The surface that the binder covered was a compact patch on a bacterial DUF2604 domain-containing protein: one face of a helix, the loop following it, and a short stretch of a neighbouring strand. The binder was a nanobody (VHH) of 118 residues, numbered here sequentially along the chain rather than by an antibody scheme. Every structure and outcome below came from computational prediction, and none was measured in a laboratory.

The target sequence: MKQPTETSKKAAGQATGSKNEVTFIIVVNGDPVSVVANLNAPLHTVIGKALAESGNVGQPQENWELKDAAGNVLDASKKIEGLGFAAGTKLFLSLKAGAAG

The starting binder: QVQLVESGGGLVRPGGSLRLSCAASGSDFRFLIMGWYRQAPGKQRELVARISTQGIINYADSVKGRFTISRDNAKNAVYLQMNSLKPEDTAVYYCNAIDLGGDLEEYWGQGTQVTVSS

Here is the predicted structure of the unmutated complex.
């Protein structure tokens, strides 16, 4: 009888090209979503994907900011690979101050 | 390029039920955010239900408690179970996909007619 730990760990989305991808937990106004992004892509791709996954489709990305757990606003134009994030890193996405509308 | 084909529309009496299906092809379905929209004559197309790649579901207020969206990644399909149908639900229903694996490209099916009438 085979004990398939791969089956129990093969939740959808975790089997794709892990060498060039990283998974984030993005908290969108307090509600977390999981986002897989390519290490060669700019960090703003995470913003667009998180907005789409959380039901905020069509929201202008320029009105949102992404912060790390320490509260530092991240430069979303930077390539993900150079930022040193570990898999499962939690980042926080919220509307910018003054972007009330 | 994603292709979407709806089925399951038809004529039904008030209080009846229908199940819509949408088959997707041309991309990895696991990365598609799937949705149902509808458009009644003389009205704008409106969201009915959406289900994300992680199973996060949003419903229009007008259908909550009566409609259920679900997905089957093994069959590359999304479904809309429509119960307690009302004449106000009469519309062309469109399947929609957003490709999370690309640049959030949006795709539409051809639509399937649902008519709720005595």
């Amino acid at each position: 009888m085979k004990q398939p730990t791969e089956t129990s760990k093969k939740a959808a989305g975790q089997a794709t090209g892990s060498k060039n991808e990283v998974t984030f937990i993005i908290v969108v106004n307090g509600d977390p979503v999981s986002v897989v992004a390519n290490l060669n892509a700019p960090l703003h791709t995470v913003i667009g994907k998180a907005l789409a996954e959380s039901g905020n489709v069509g929201q202008p990305q320029e009105n949102w900011e992404l912060k790390d757990a320490a509260g530092n606003v991240l430069d979303a134009s930077k390539k993900i690979e150079g930022l040193g994030f570990a898999a499962g890193t939690k980042l926080f996405l919220s509307l910018k101050a003054g972007a009330a509308g | 390029q994603v292709q979407l084909v709806e089925s399951g529309g038809g004529l039904v009496r008030p209080g009846g039920s229908l199940r819509l299906s949408c088959a997707a092809s041309g991309s990895d379905f696991r990365f598609l955010i799937m949705g149902w929209y509808r458009q009644a004559p003389g009205k704008q197309r409106e969201l009915v239900a959406r289900i994300s790649t992680q199973g996060i579901i949003n419903y229009a207020d007008s259908v909550k408690g009566r409609f259920t969206i679900s997905r089957d990644n093994a069959k590359n399909a999304v479904y809309l179970q429509m119960n307690s149908l009302k004449p106000e639900d009469t519309a062309v229903y469109y399947c929609n996909a957003i490709d999370l694996g690309g640049d959030l490209e949006e795709y539409w099916g051809q639509g399937t007619q649902v008519t709720v009438s005595s």

At the centre of the patch lay the target's Glu53, on the helix. Three consecutive residues of the binder's CDR2, Ser52, Thr53 and Gln54, formed hydrogen bonds to it, and Gln54 also reached the backbone of target Ser34 on the strand. Mostly nonpolar contacts surrounded this polar cluster. Ile33 of CDR1 rested on target Ala52 and Glu53, and Ile56 of CDR2 on target Val33. Binder Arg50 and Ile98 both met target Val57. In CDR3, Leu100 lay against target Lys49 and Glu53, and Leu104 against target Gly48. Each round altered the best design so far, called the baseline, and was judged against it.

Round 1 tried R50W, for which predicted binding to the target was far lower. Arg50, at the start of CDR2, had leaned on target Val57. Tryptophan can pack well against valine, but this variant could not be placed on the target with confidence, so it had no reliable contacts to inspect. A broad, rigid ring may not have fitted where a flexible chain had.

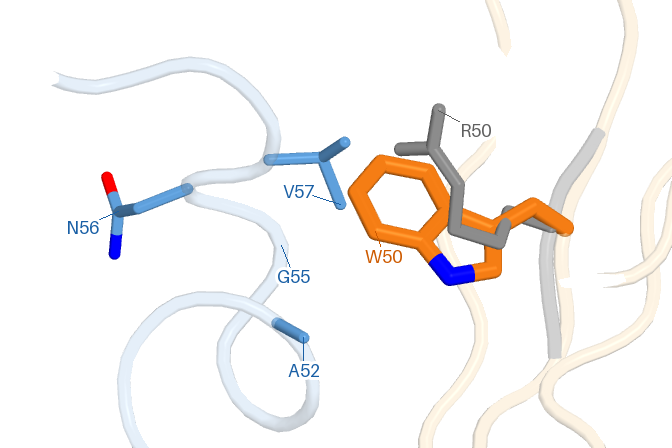
R50W is overlaid on the earlier pose near target Ala52, Gly55, Asn56 and Val57, with the old side chain gray, the new one orange and target residues blue. The close-ups each come from a single predicted structure, whose polar contacts are dashed; some don't hold up in repeat predictions, and the text doesn't count them.

In round 2, the substitution T53E greatly weakened predicted affinity. Binder Thr53 had hydrogen-bonded to target Glu53 through both its backbone and its side chain, and the variant found no dependable binding position. The change removed a hydroxyl and put one carboxylate beside another, so charge repulsion was a likely cause.

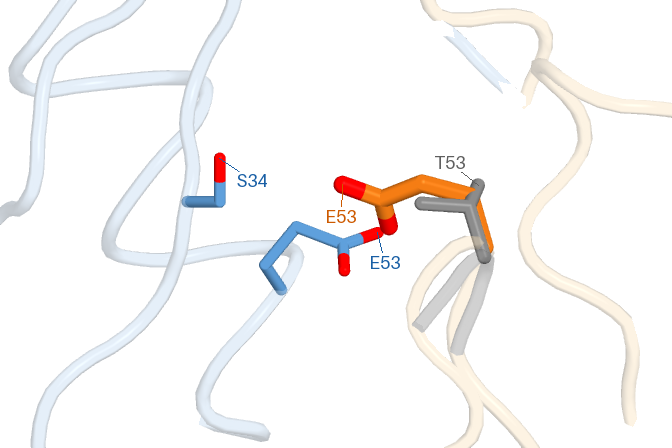
T53E is overlaid on the earlier pose beside target Ser34 and Glu53.

Put simply, T53K with Q54N, in round 3, was predicted to make the binder stick far less tightly. Both original residues had bonded to target Glu53, with Gln54 also bridging to target Ser34, and no convincing complex emerged without them. Lysine might seem a natural partner for glutamate, but it is much longer than threonine, while asparagine has less reach than glutamine. Either could have spoiled the hydrogen-bond geometry.

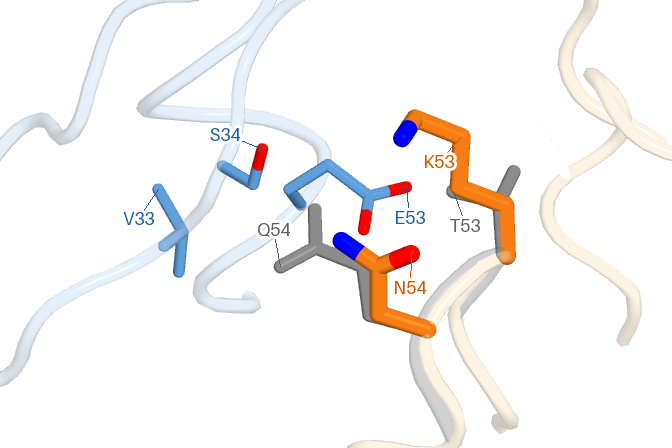
T53K and Q54N are overlaid on the earlier pose with target Val33, Ser34 and Glu53.

In round 4 the binder was changed by S52Y, and what followed was a severe impairment of modelled binding. Binder Ser52 had sat against target Glu53 and hydrogen-bonded to it, whereas the variant's placement was uncertain. Tyrosine also has a hydroxyl, but carries it at the far end of a ring, probably too far out to serve the same partner.

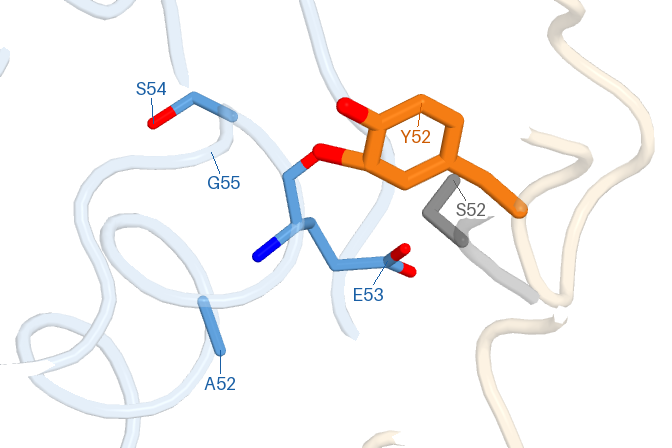
S52Y is shown with target Ala52, Glu53, Ser54 and Gly55.

The modelling in round 5 suggested that R30W with Q54L loosened binding greatly relative to the baseline. Arg30 in CDR1 had no lasting contact, while binder Gln54 had linked target Ser34 and Glu53. The variant gave no trustworthy pose. A leucine side chain cannot form hydrogen bonds, which made Q54L the likelier cause, although the tryptophan could have contributed.

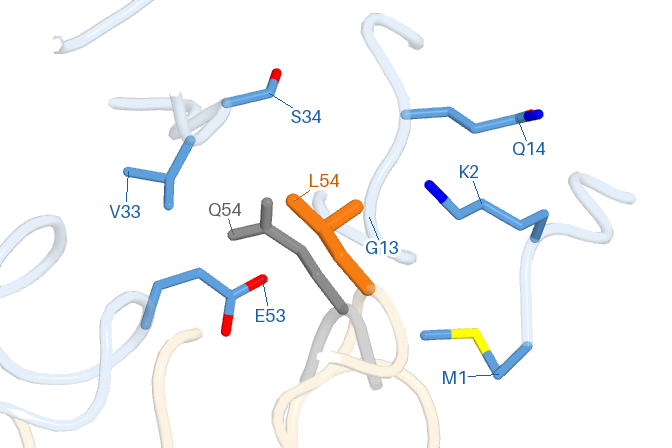
Q54L is shown with nearby target residues, including Val33, Ser34 and Glu53.

For L100P, in round 6, computed binding was much lower. Binder Leu100 had covered target Lys49 and Glu53, whose side chains offer nonpolar carbon beneath their charged tips. With proline, the binder had no well-defined place on the target. Proline reaches less far and restricts the backbone, so it may have both removed packing and distorted CDR3.

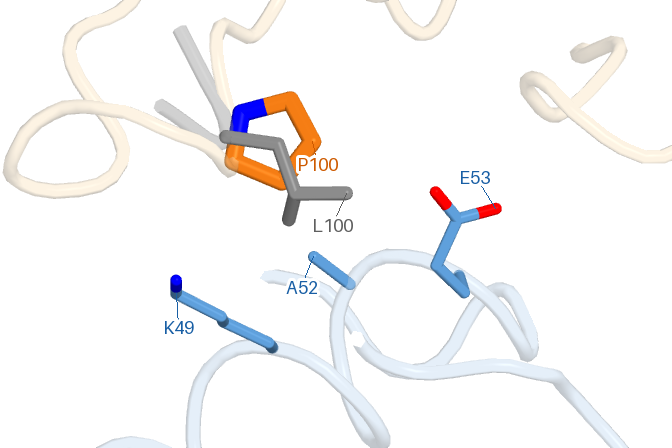
L100P is shown beside target Lys49, Ala52 and Glu53.

In round 7, G102T left predicted affinity about as it was. Neither glycine nor threonine at this CDR3 position made a consistent contact with the target. The loop appeared to tolerate a small neutral side chain without profiting from it, and the substitution was not kept.

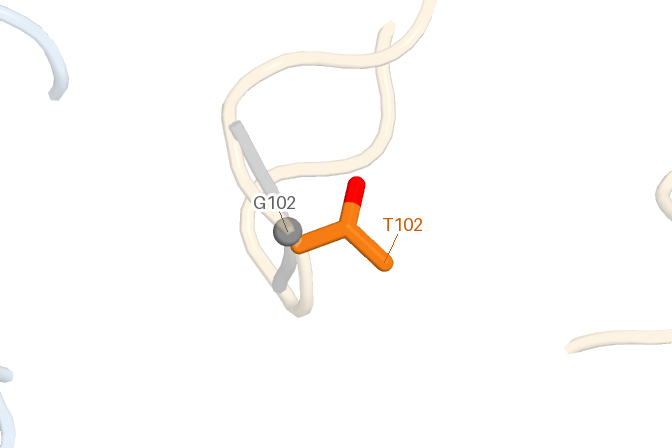
G102T is shown with no target residue close enough to be drawn.

With R30G, in round 8, the binder was expected to stick much as before. This CDR1 position did not engage the target steadily with either residue, and the starting design remained the baseline. Since the arginine seemed dispensable, its removal alone was unlikely to explain round 5.

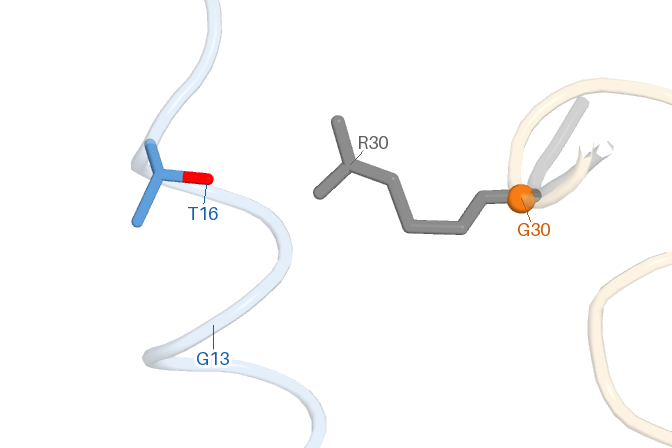
R30G is shown with target Gly13 and Thr16.

Round 9 changed the binder by L100M and E106Q, and the result was an enhancement of predicted binding. Met100 preserved leucine's packing against target Lys49 and Glu53 and added a hydrogen bond from its own backbone to Lys49. The binder shifted, and its Leu104 gained contact with target Lys49 and Ala52. Flexible methionine may have let CDR3 settle more closely on the helix. Binder position 106 had no stable contact before or after, though losing a negative charge there could also have mattered. Neither substitution was tested alone, and both entered the new baseline.

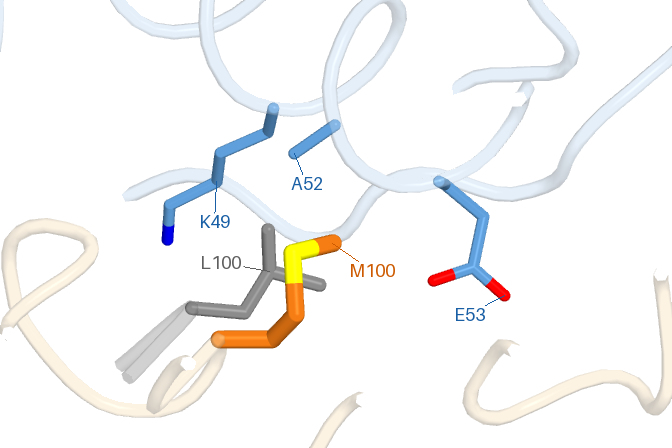
L100M is shown against target Lys49, Ala52 and Glu53.

In round 10, the model indicated that I33M with M100D loosened binding sharply against this new baseline. Binder Ile33 had rested on target Ala52, and Met100 on target Lys49 and Glu53, but the variant could not be positioned reliably. Aspartate might have paired with the lysine, yet it also gave up nonpolar surface and brought negative charge near the glutamate. Losing the branched shape of Ile33 was another possible cost.

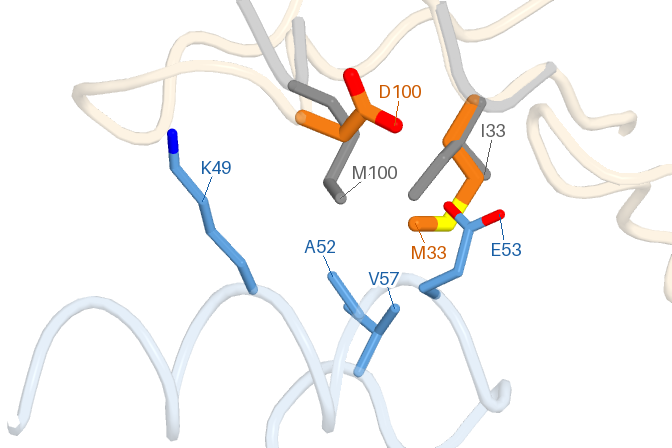
I33M and M100D are overlaid on the earlier pose with target Lys49, Ala52, Glu53 and Val57.

For I56V, in round 11, predicted binding was lower. In the baseline, Ile56 of CDR2 only grazed target Val33 and Glu53. Valine, one carbon smaller, settled against target Ser54 as the pose moved. Binder Ser52 gained a hydrogen bond to the backbone of target Glu53, but Leu104 in CDR3 lost its contact with target Lys49. The gain at one loop seemed to come at the other's expense, and isoleucine stayed.

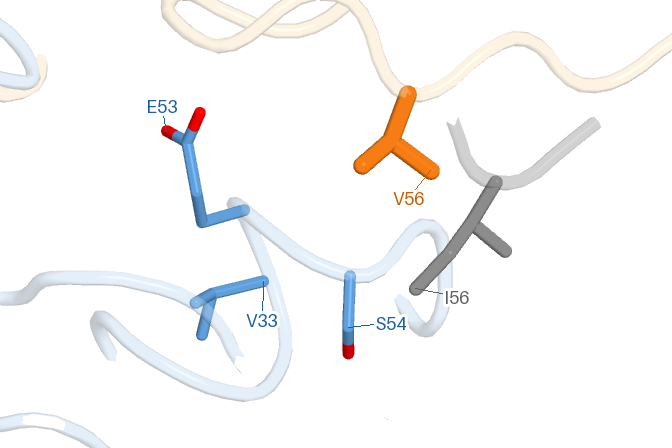
I56V is shown with target Val33, Glu53 and Ser54.

In round 12, G55L improved predicted affinity for the target. Neither glycine nor leucine at this CDR2 position held a steady contact, so direct contacts did not explain the gain. The pose did shift, and replacing a flexible glycine may have altered the loop's preferred shape. Leu55 joined Met100 and Gln106 in the baseline.

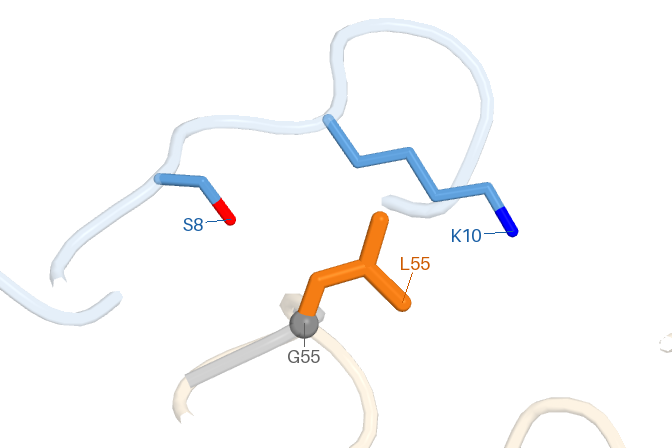
G55L is shown near target Ser8 and Lys10, with the old binder overlaid on the new pose.

In plain terms, F31Y with G102D, in round 13, made the modelled binder stick less tightly. Position 31 in CDR1 had no regular contact with either ring. Binder Gly102 had just brushed target Lys49, and aspartate found no steady partner. The larger changes lay elsewhere: as the binder moved, its Arg50 lost the hydrogen bonds that it made in the baseline to the backbone of target Ala52 and Glu53. New packing of binder Arg50, Thr53 and Ile56 on target Val57, Glu53 and Val33, respectively, apparently did not compensate.

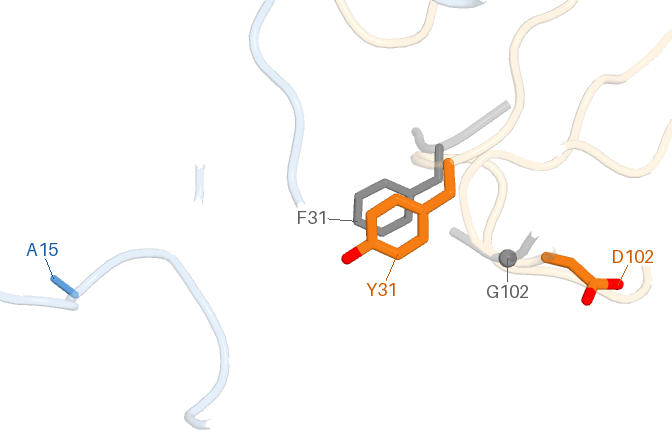
F31Y and G102D are shown with target Ala15.

The binder received S52K and I56M in round 14, and a large impairment of computed binding followed. Binder Ser52 had bonded to target Glu53, and Ile56 by now lay against target Ser54. No credible arrangement was found for the variant. As with tyrosine earlier, lysine may have been too large for the serine's site despite its complementary charge, though the methionine's share could not be separated.

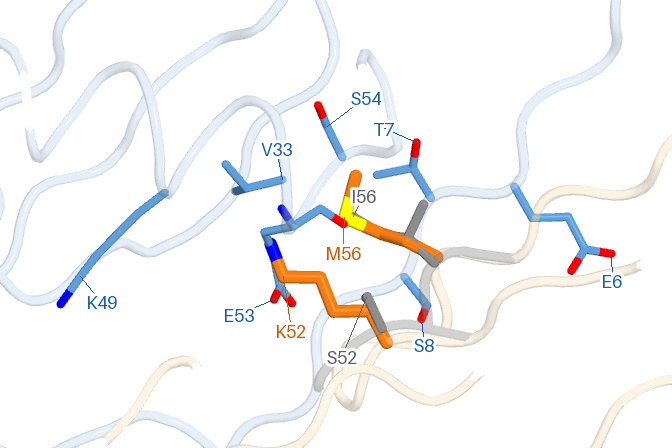
S52K and I56M are overlaid on the earlier pose with target residues including Val33, Lys49, Glu53 and Ser54.

The modelled complex in round 15 suggested that F31Y with E105P did not appreciably change binding. Neither the CDR1 position nor the CDR3 position touched the target consistently, before or after, and the pair was not carried forward. Proline thus appeared tolerable at binder position 105, unlike at position 100, where it had replaced a contact residue.

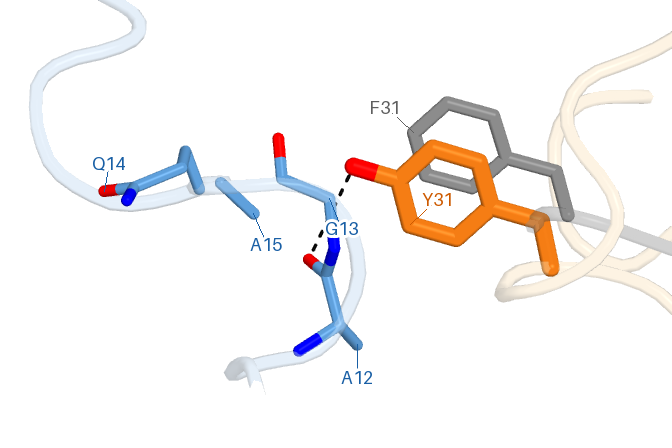
F31Y is shown with target Ala12, Gly13, Gln14 and Ala15.

For G102D alone, in round 16, predicted binding was lower. Where glycine had scarcely reached target Lys49, aspartate formed a salt bridge with it and touched target Thr45. The pose shifted, however, and while binder Arg50 and Ile98 gained contact with target Val57, Arg50 again lost both hydrogen bonds to the target backbone. That loss accompanied both variants containing Asp102, suggesting that it outweighed even a new salt bridge. Threonine had been tolerated here on an earlier baseline, so the trouble may have been the charge more than the loss of glycine.

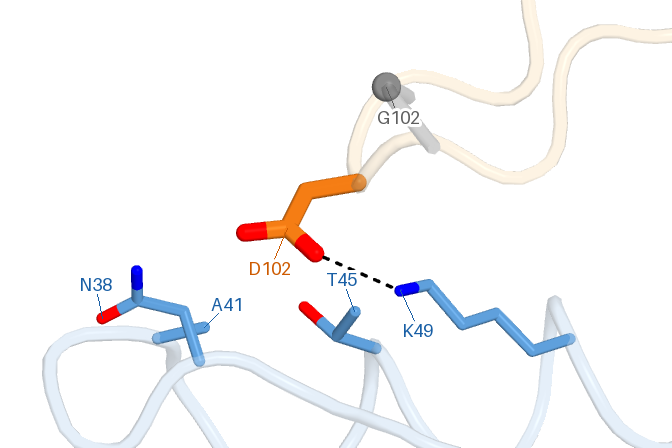
G102D is shown with target Asn38, Ala41, Thr45 and Lys49, with the old binder overlaid on the new pose.

In round 17, S52L with I57F greatly weakened expected affinity. Binder Ile57 had no persistent contact, whereas Ser52 belonged to the cluster around target Glu53, and the variant's binding position was unresolved. Leucine added bulk and removed the hydroxyl. The phenylalanine may have contributed, but the result matched the other variants that enlarged Ser52.

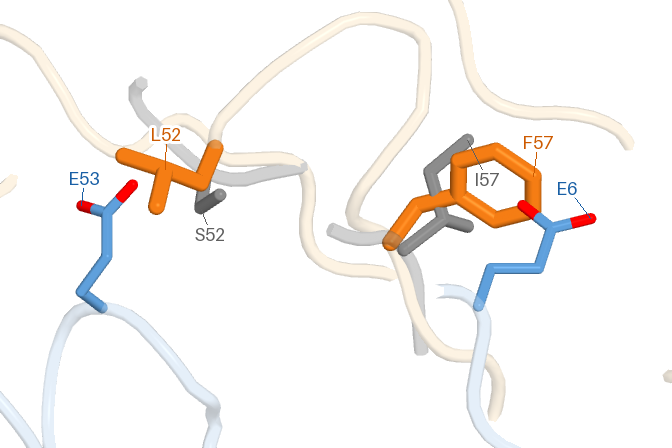
S52L and I57F are overlaid on the earlier pose with target Glu6 and Glu53.

The best design overall was the baseline from round 12, carrying G55L, L100M and E106Q. Its predicted binding was far better than that of the starting binder, and its interface was modelled with moderate confidence.

The final sequence: QVQLVESGGGLVRPGGSLRLSCAASGSDFRFLIMGWYRQAPGKQRELVARISTQLIINYADSVKGRFTISRDNAKNAVYLQMNSLKPEDTAVYYCNAIDMGGDLEQYWGQGTQVTVSS

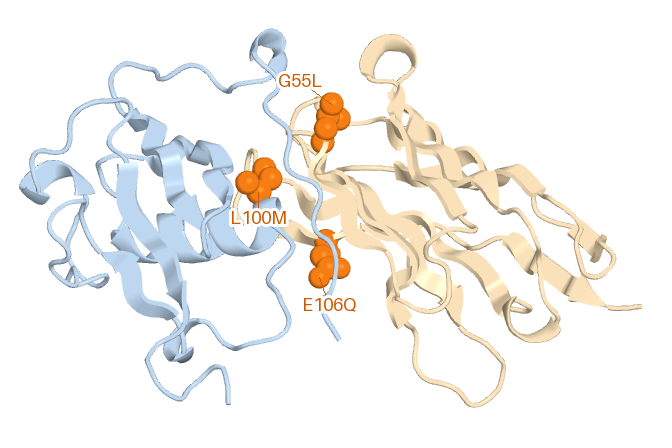
The whole final complex is shown with the target pale blue, the binder pale orange and the side chains that differ from the start as orange spheres.

Taken together, the predictions favored a binder that surrounded target Glu53 with neutral hydrogen-bonding residues: a small serine at 52, threonine at 53, and a glutamine at 54 long enough to reach target Ser34 as well. Beside them, they favored Arg50 placed to bond with the backbone of target Ala52 and Glu53. Nonpolar binder side chains completed the interface, with Ile33 on target Ala52, Ile56 on target Ser54, and Met100 and Leu104 along the helix around target Lys49. Binder Leu55 helped without a steady contact, while Met100 and Gln106 were supported only as a pair.

The designs to avoid, by these predictions, were those that put bulk or charge into the CDR2 cluster, tryptophan at binder position 50, a shorter side chain at 56, or aspartate at 102. Proline at 100 was also disfavored, as was aspartate there in the one pairing tried. Adding an opposite charge near target Glu53 or Lys49 never improved a design, and the modelled interface appeared to depend more on close fit and on preserving its hydrogen bonds.